Minibinder design against ferrous iron transport protein A

The target is ferrous iron transport protein A from Peptococcus, part of a bacterial iron uptake system. Its sequence, which may cover just one domain, is: MSFLQGTAEDAIDATSTVNQVGMRVPLMQVQRGETVRVVKIGGRDATRRHLTELGFVPDAAVTVVTESNGNLICEVKGVRIGLDTELAKRITVIV

The site combines target strands with the faces of neighbouring helices. The starting minibinder has 84 residues: GIKSLEIKIEKDKSGDGYRILLIFEDENGDEYRAVAIESKRKLKKKKRFRIFDVYDKNNKEILVILAKDLKEVEKFFDEFLKQQ

Here is the predicted structure of the unmutated complex.
Amino acid sequence: MSFLQGTAEDAIDATSTVNQVGMRVPLMQVQRGETVRVVKIGGRDATRRHLTELGFVPDAAVTVVTESNGNLICEVKGVRIGLDTELAKRITVIV
Amino acid sequence: GIKSLEIKIEKDKSGDGYRILLIFEDENGDEYRAVAIESKRKLKKKKRFRIFDVYDKNNKEILVILAKDLKEVEKFFDEFLKQQ
Repeated sequence: MSFLQGTAEDAIDATSTVNQVGMRVPLMQVQRGETVRVVKIGGRDATRRHLTELGFVPDAAVTVVTESNGNLICEVKGVRIGLDTELAKRITVIV
Repeated sequence: GIKSLEIKIEKDKSGDGYRILLIFEDENGDEYRAVAIESKRKLKKKKRFRIFDVYDKNNKEILVILAKDLKEVEKFFDEFLKQQ
């Protein structure tokens, strides 16, 4: 089952998609240059607390600045933050 | 790239903890510092993510790294330098 198709039907229903049905993906799958919104952070409490302290809270805007070998540099609240693949997998965003 | 790296652990004067301090020198001789604050009890903990705030020579914060070990901090900083 695929929810990553990006078809003409998606364009027709854009208003409904924005308000009710977003694509929920891990941050690691977001393309360079894209800005997305945080849905939730998975994982253990200590690591989740660190991510929350850095600004990864529900509805926060996150921009992926670069991606290299599974490592992300992203921007949250004007601060550049380096995250490895393990951490980027834990951050669910809506596109 | 990174030309040299020095690691220091020192008592944090602004609090009751310790500073894990990485001092980087790039190929132009410019100095950067990555700093994590940790309690004495947790200073020796392994495989725990810590927040490293990275500052340039003018004490401007330029990057934050969430890393489990010092090699990861070095790796992310090297990648950051390539992006400048």

All structures and effects described here come from computational prediction, and none has been measured. Each step edits the parent sequence, meaning the best binder so far, and is compared with it.

Step 1 is Ile65Thr, in the binder's fifth strand, and the predicted effect is negative. The isoleucine only grazes target Gly82, yet with threonine the binder has no reliable placement on the target. So faint a contact does not explain the loss. The binder residues on either side hydrogen-bond to the target's backbone, so a more polar residue between them might unsettle that pairing.

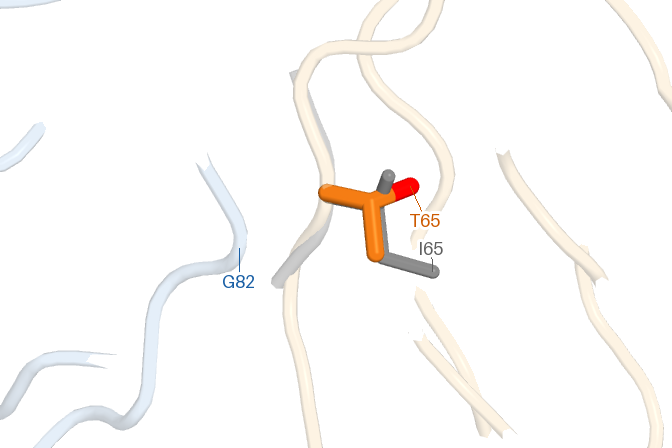
Ile65Thr beside target Gly82, with the old side chain in gray, the new one in orange and the target in blue. These views use one predicted model apiece and draw its polar contacts as dashes; the text goes by what most predictions agree on, which may be fewer bonds.

Step 2 combines Ile65Gln with Glu79Gln, in the binder's first helix. The predicted effect is strongly negative. Both original residues make only marginal contact, Ile65 with target Gly82 and Glu79 with target Ser68 and Ile73, and the variant's position is uncertain. The edits cannot be separated, though the result fits a preference for a nonpolar residue at binder position 65.

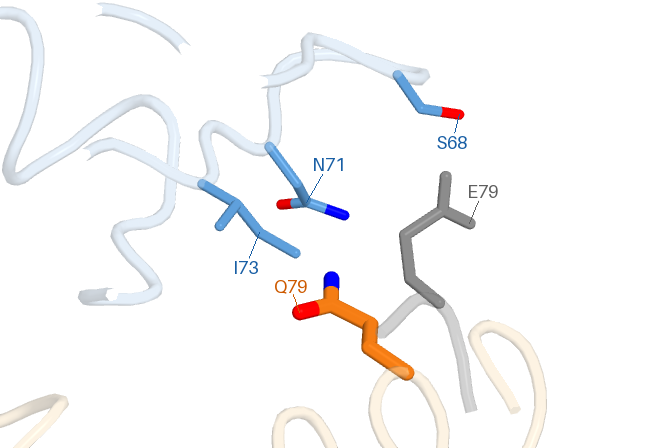
Glu79Gln, overlaid on the parent's pose, with target Ser68, Asn71 and Ile73.

Step 3 makes Ile51Glu in the fourth strand and Leu66Tyr in the fifth, with a large negative predicted effect. Binder Ile51 rests against target His50 and Leu54, while binder Leu66 nestles among target His50, Leu51, Leu83 and Leu87. No dependable complex emerges after the edits. A charge beside this largely nonpolar patch could be responsible, as could a bulky ring within it.

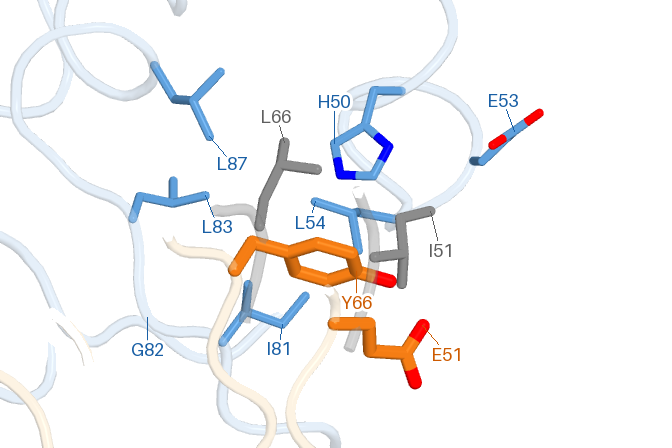
Leu66Tyr and Ile51Glu with target His50, Glu53, Leu54, Leu83 and Leu87.

Step 4 is Leu63Phe, in the fifth strand, and its predicted effect is sharply negative. The leucine lies against target Arg80 and Ile81, whereas the phenylalanine variant cannot be placed with confidence. A rigid ring may need more room than the paired strands leave.

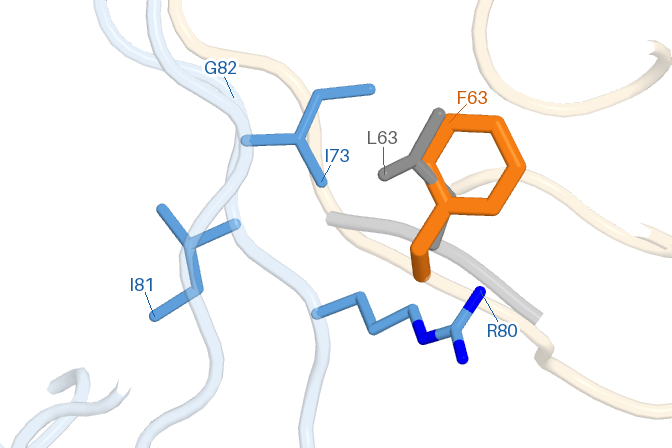
Leu63Phe with target Ile73, Arg80, Ile81 and Gly82.

Step 5, still on the starting design, is Glu79Leu. The predicted effect is strongly positive. Where glutamate only brushes target Ser68 and Ile73, leucine settles against both and reaches target Thr66. Nearby, binder Lys75 gains a hydrogen bond and packing with target Asn71. Leucine probably suits this spot because it covers the nonpolar parts of the target's strands without the cost of burying a charge. This variant becomes the parent sequence.

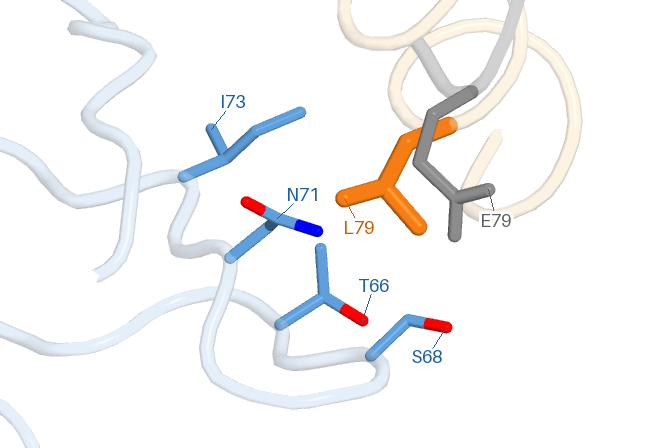
Glu79Leu with target Thr66, Ser68, Asn71 and Ile73.

Step 6, Leu66Ala, has a large negative predicted effect. Alanine keeps the backbone hydrogen bond to target Gly82 but gives up the packing against target His50, Leu51, Leu83 and Leu87. The loss spreads: binder Ile51 parts from target His50, binder Val64 from target Leu54, and binder Lys75 loses its hydrogen bond to target Asn71. Backbone pairing apparently needs the support of a side chain that fills the space between the target's helices.

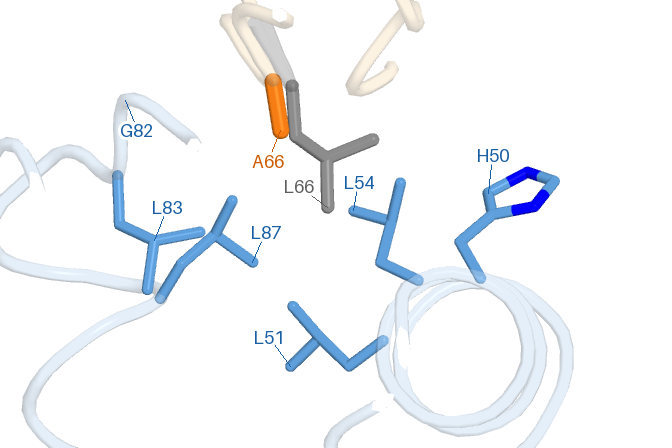
Leu66Ala with target His50, Leu51, Leu54, Gly82, Leu83 and Leu87.

Step 7 pairs Leu63Phe with the helix edit Lys75Arg, and the predicted effect is strongly negative. Binder Leu63 by now contacts target Ile73, Arg80 and Ile81, of which phenylalanine keeps only Arg80. The new arginine lacks the lysine's hydrogen bond to target Asn71 and scarcely reaches that residue. An added contact between binder Leu66 and target Leu54 does not compensate. Step 4 suggests that the phenylalanine could account for the loss, leaving the arginine's share unknown.

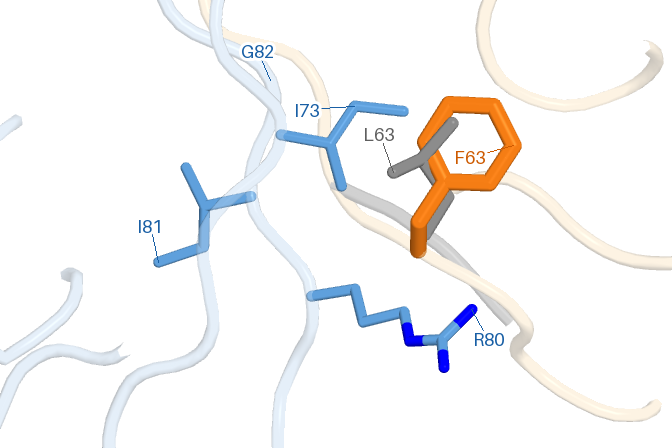
Leu63Phe beside target Ile73, Arg80, Ile81 and Gly82.

For step 8, Leu63Glu, the predicted effect is negative by a wide margin. The leucine's fit against target Ile73, Arg80 and Ile81 gives way to an uncertain placement of the whole binder. Glutamate could in principle pair with the target arginine, but nonpolar packing seems to matter more here.

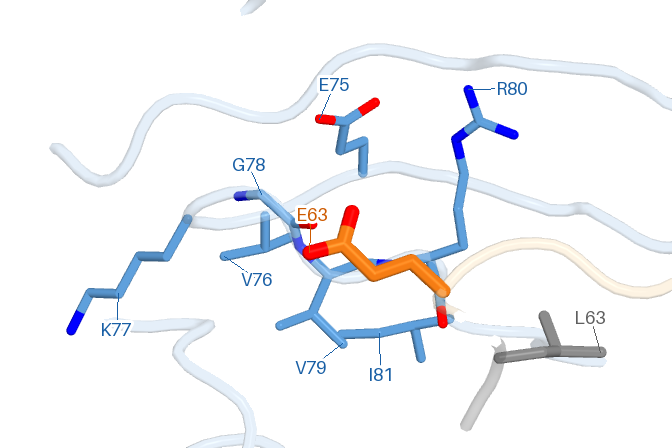
Leu63Glu, overlaid on the parent's pose, with target residues Glu75 through Ile81.

Step 9 introduces Ile51His and Val64Ser, and the predicted effect is heavily negative. In the parent sequence, Ile51 meets target His50 and Leu54. Binder Val64, in the fifth strand, touches target Leu54 and Val79 while hydrogen-bonding to the backbone of target Arg80 and Gly82. The variant has no trustworthy arrangement on the target. Both edits bring polar groups toward target Leu54, and either could disrupt the packing there.

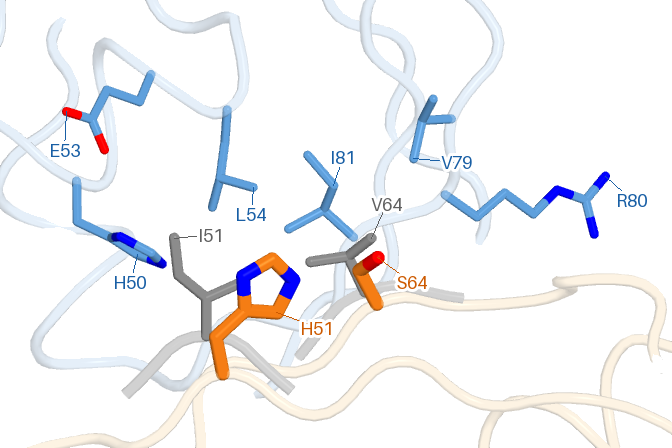
Val64Ser and Ile51His with target His50, Leu54, Val79, Arg80 and Ile81.

Step 10 is Val64Gly, with a strongly negative predicted effect. It removes the side chain that meets target Leu54 and Val79, and the modelled complex becomes unreliable. Glycine can still form backbone hydrogen bonds, but it is flexible, whereas valine favors an extended strand. The loss may therefore involve both packing and strand shape.

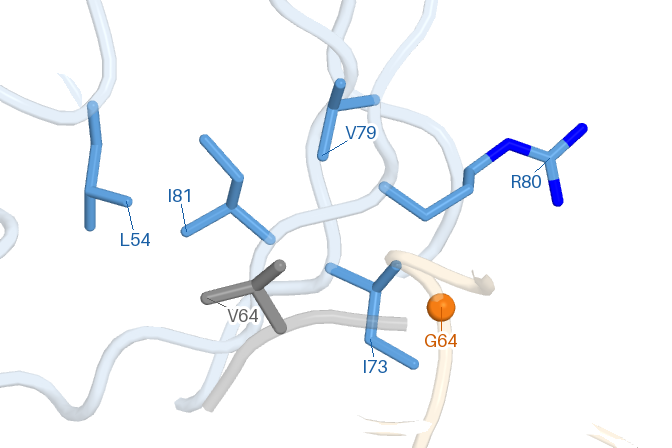
Val64Gly, overlaid on the parent's pose, with target Leu54, Ile73, Val79, Arg80 and Ile81.

In step 11, Leu79Ser, the predicted effect is large and negative. Leucine covers target Thr66, Ser68 and Ile73, while serine makes no lasting contact. Binder Leu63 also loses target Ile73, and binder Lys75 loses target Asn71. This suggests that the gain in step 5 depends on leucine's nonpolar bulk, since serine also lacks glutamate's charge. The parent sequence keeps Leu79.

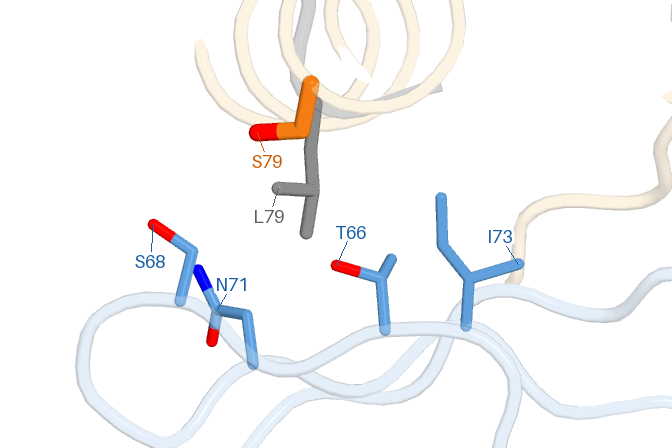
Leu79Ser with target Thr66, Ser68, Asn71 and Ile73.

Step 12 is Phe49Tyr, in a binder loop, and the predicted effect is positive. The ring stays against target Thr47, Asp84, Glu86 and Leu87, and the backbone still hydrogen-bonds to target His50. Tyrosine adds hydrogen bonds to target Asp84 and Glu86, so its hydroxyl appears to suit this acidic rim. The gain comes even though binder Leu63 loses target Ile73 and binder Lys75 loses target Asn71. The edit is carried forward.

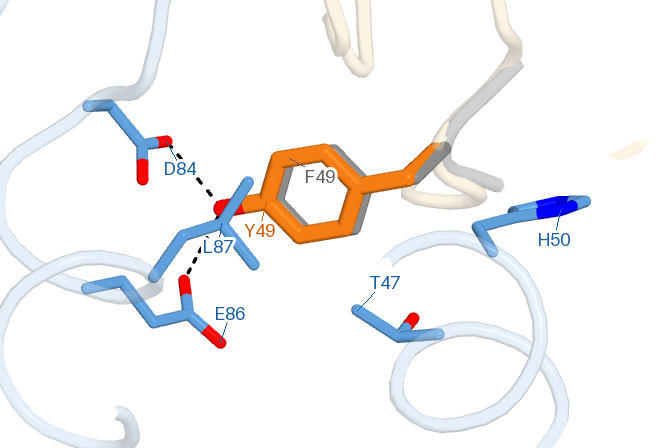
Phe49Tyr with target Thr47, His50, Asp84, Glu86 and Leu87.

Step 13 makes Phe76Met and Gln83Ser, both in the helix, for a positive predicted effect. Methionine retains the ring's contacts with target Asn71, Gly82 and Leu83, and trades target Asp84 for Ile73. Serine touches target Thr66, as glutamine does. Binder Leu63 regains target Ile73 as binder Phe80 loses it, and binder Leu79 reaches target Asn71. A flexible methionine may follow this surface more closely, but neither edit is tested alone. Both enter the parent sequence.

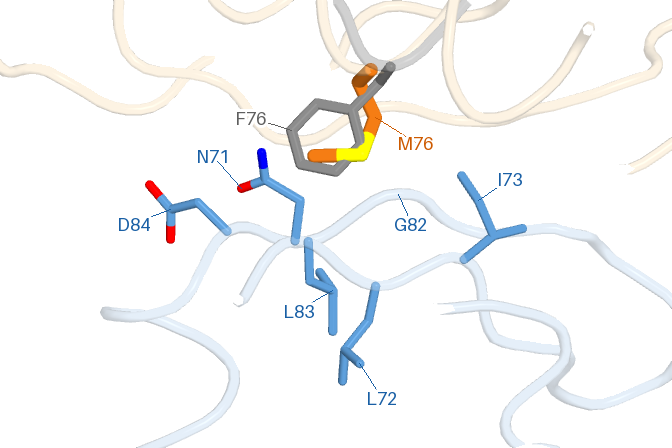
Phe76Met with target Asn71, Ile73, Gly82, Leu83 and Asp84.

Step 14 is Leu63Val, and the predicted effect is neutral. Valine holds target Arg80 and Ile81 but falls short of target Ile73, which binder Phe80 picks up. Binder Met76 also gains target Asp84. A smaller aliphatic residue thus seems acceptable where a ring or an acid is not. The parent sequence keeps its leucine.

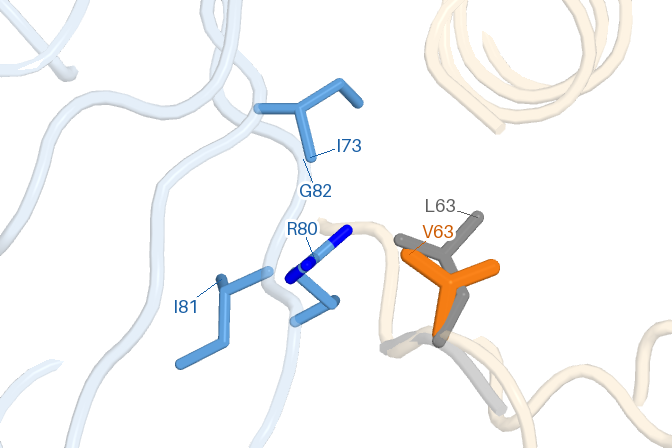
Leu63Val with target Ile73, Arg80, Ile81 and Gly82.

Step 15 combines Ile62Val in the fifth strand with Leu70Ala in the helix. The predicted effect is negligible, and neither is kept. Binder position 62 only skims target Arg80 with either side chain, and position 70 has no persistent target contact before or after, which probably explains the tolerance.

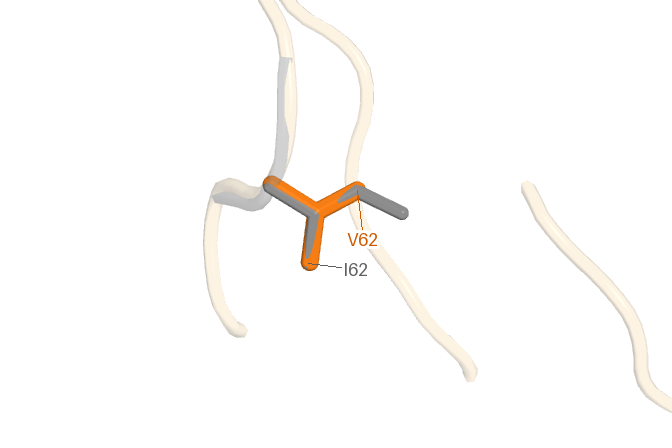
Ile62Val, with no target residue near enough to be drawn.

Step 16, Ile51Leu with the helix edit Phe80Tyr, has an essentially neutral predicted effect. At binder position 51, leucine keeps target His50 and adds target Leu54. Binder Phe80 leans on target Arg80, whereas tyrosine only grazes it and target Ile73. The changes may offset each other, or both may matter little. The parent sequence stands.

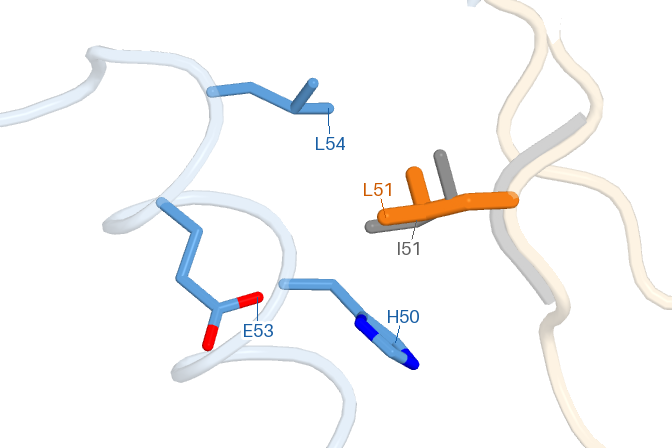
Ile51Leu with target His50, Glu53 and Leu54.

Step 17 is Ile51Leu alone, and the predicted effect is again neutral. The side chain's contact moves from target His50 to target Leu54. Either branched nonpolar residue seems adequate against this target helix, and isoleucine stays.

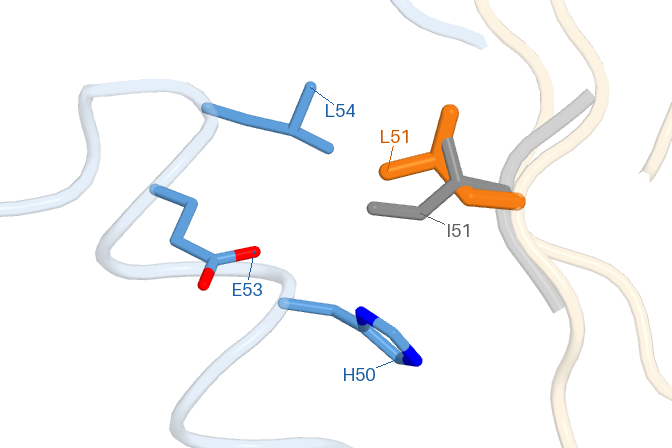
Ile51Leu beside target His50, Glu53 and Leu54.

Step 18 is Glu72Val, in the helix, with no appreciable predicted effect. Glutamate sits near the like charge of target Asp84, while valine is uncharged and lightly touches target Asn71. Removing the apparent repulsion brings no clear benefit, and the contacts do not show why. The edit is not retained.

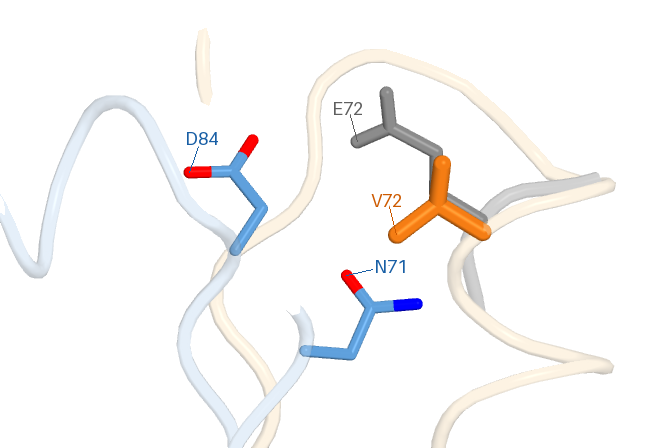
Glu72Val with target Asn71 and Asp84.

The best design overall is the parent sequence from step 13, carrying Phe49Tyr, Phe76Met, Glu79Leu and Gln83Ser. Their combined predicted effect relative to the start is strongly positive, and the interface is modelled with confidence. Its sequence is: GIKSLEIKIEKDKSGDGYRILLIFEDENGDEYRAVAIESKRKLKKKKRYRIFDVYDKNNKEILVILAKDLKEVEKMFDLFLKSQ

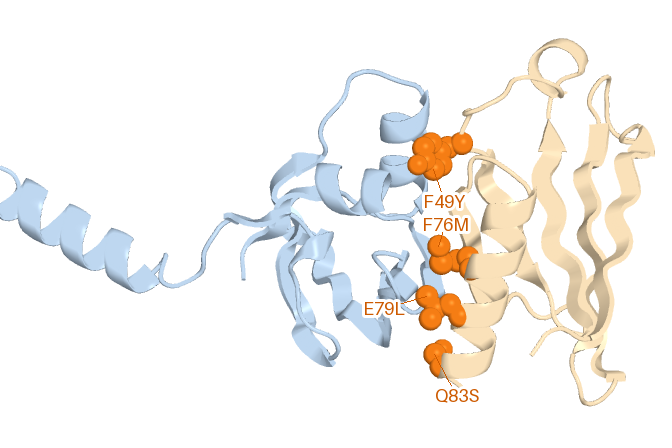
The whole final complex, with the target in pale blue, the binder in pale orange and side chains that differ from the start as orange spheres.

Against this target, the predictions favor a binder strand that pairs with the backbone of target Arg80 and Gly82 and carries aliphatic side chains. On the binder, that means leucine or valine at 63, valine at 64, isoleucine at 65, and leucine at 66 reaching toward target His50, Leu51 and Leu87. Isoleucine or leucine serves alongside at binder position 51. On one flank, they favor binder Tyr49, whose ring packs while its hydroxyl can bond to target Asp84 and Glu86. On the other, they favor a helix that lays binder Leu79 over target Thr66, Ser68 and Ile73, with binder Met76 and Ser83 supported as a pair.

The predictions argue against phenylalanine or glutamate at binder position 63, glycine at 64, threonine at 65, alanine at 66, and glutamate or serine at 79. Glutamate or histidine at 51, serine at 64, glutamine at 65 and tyrosine at 66 are also suspect, though each appears only alongside another edit.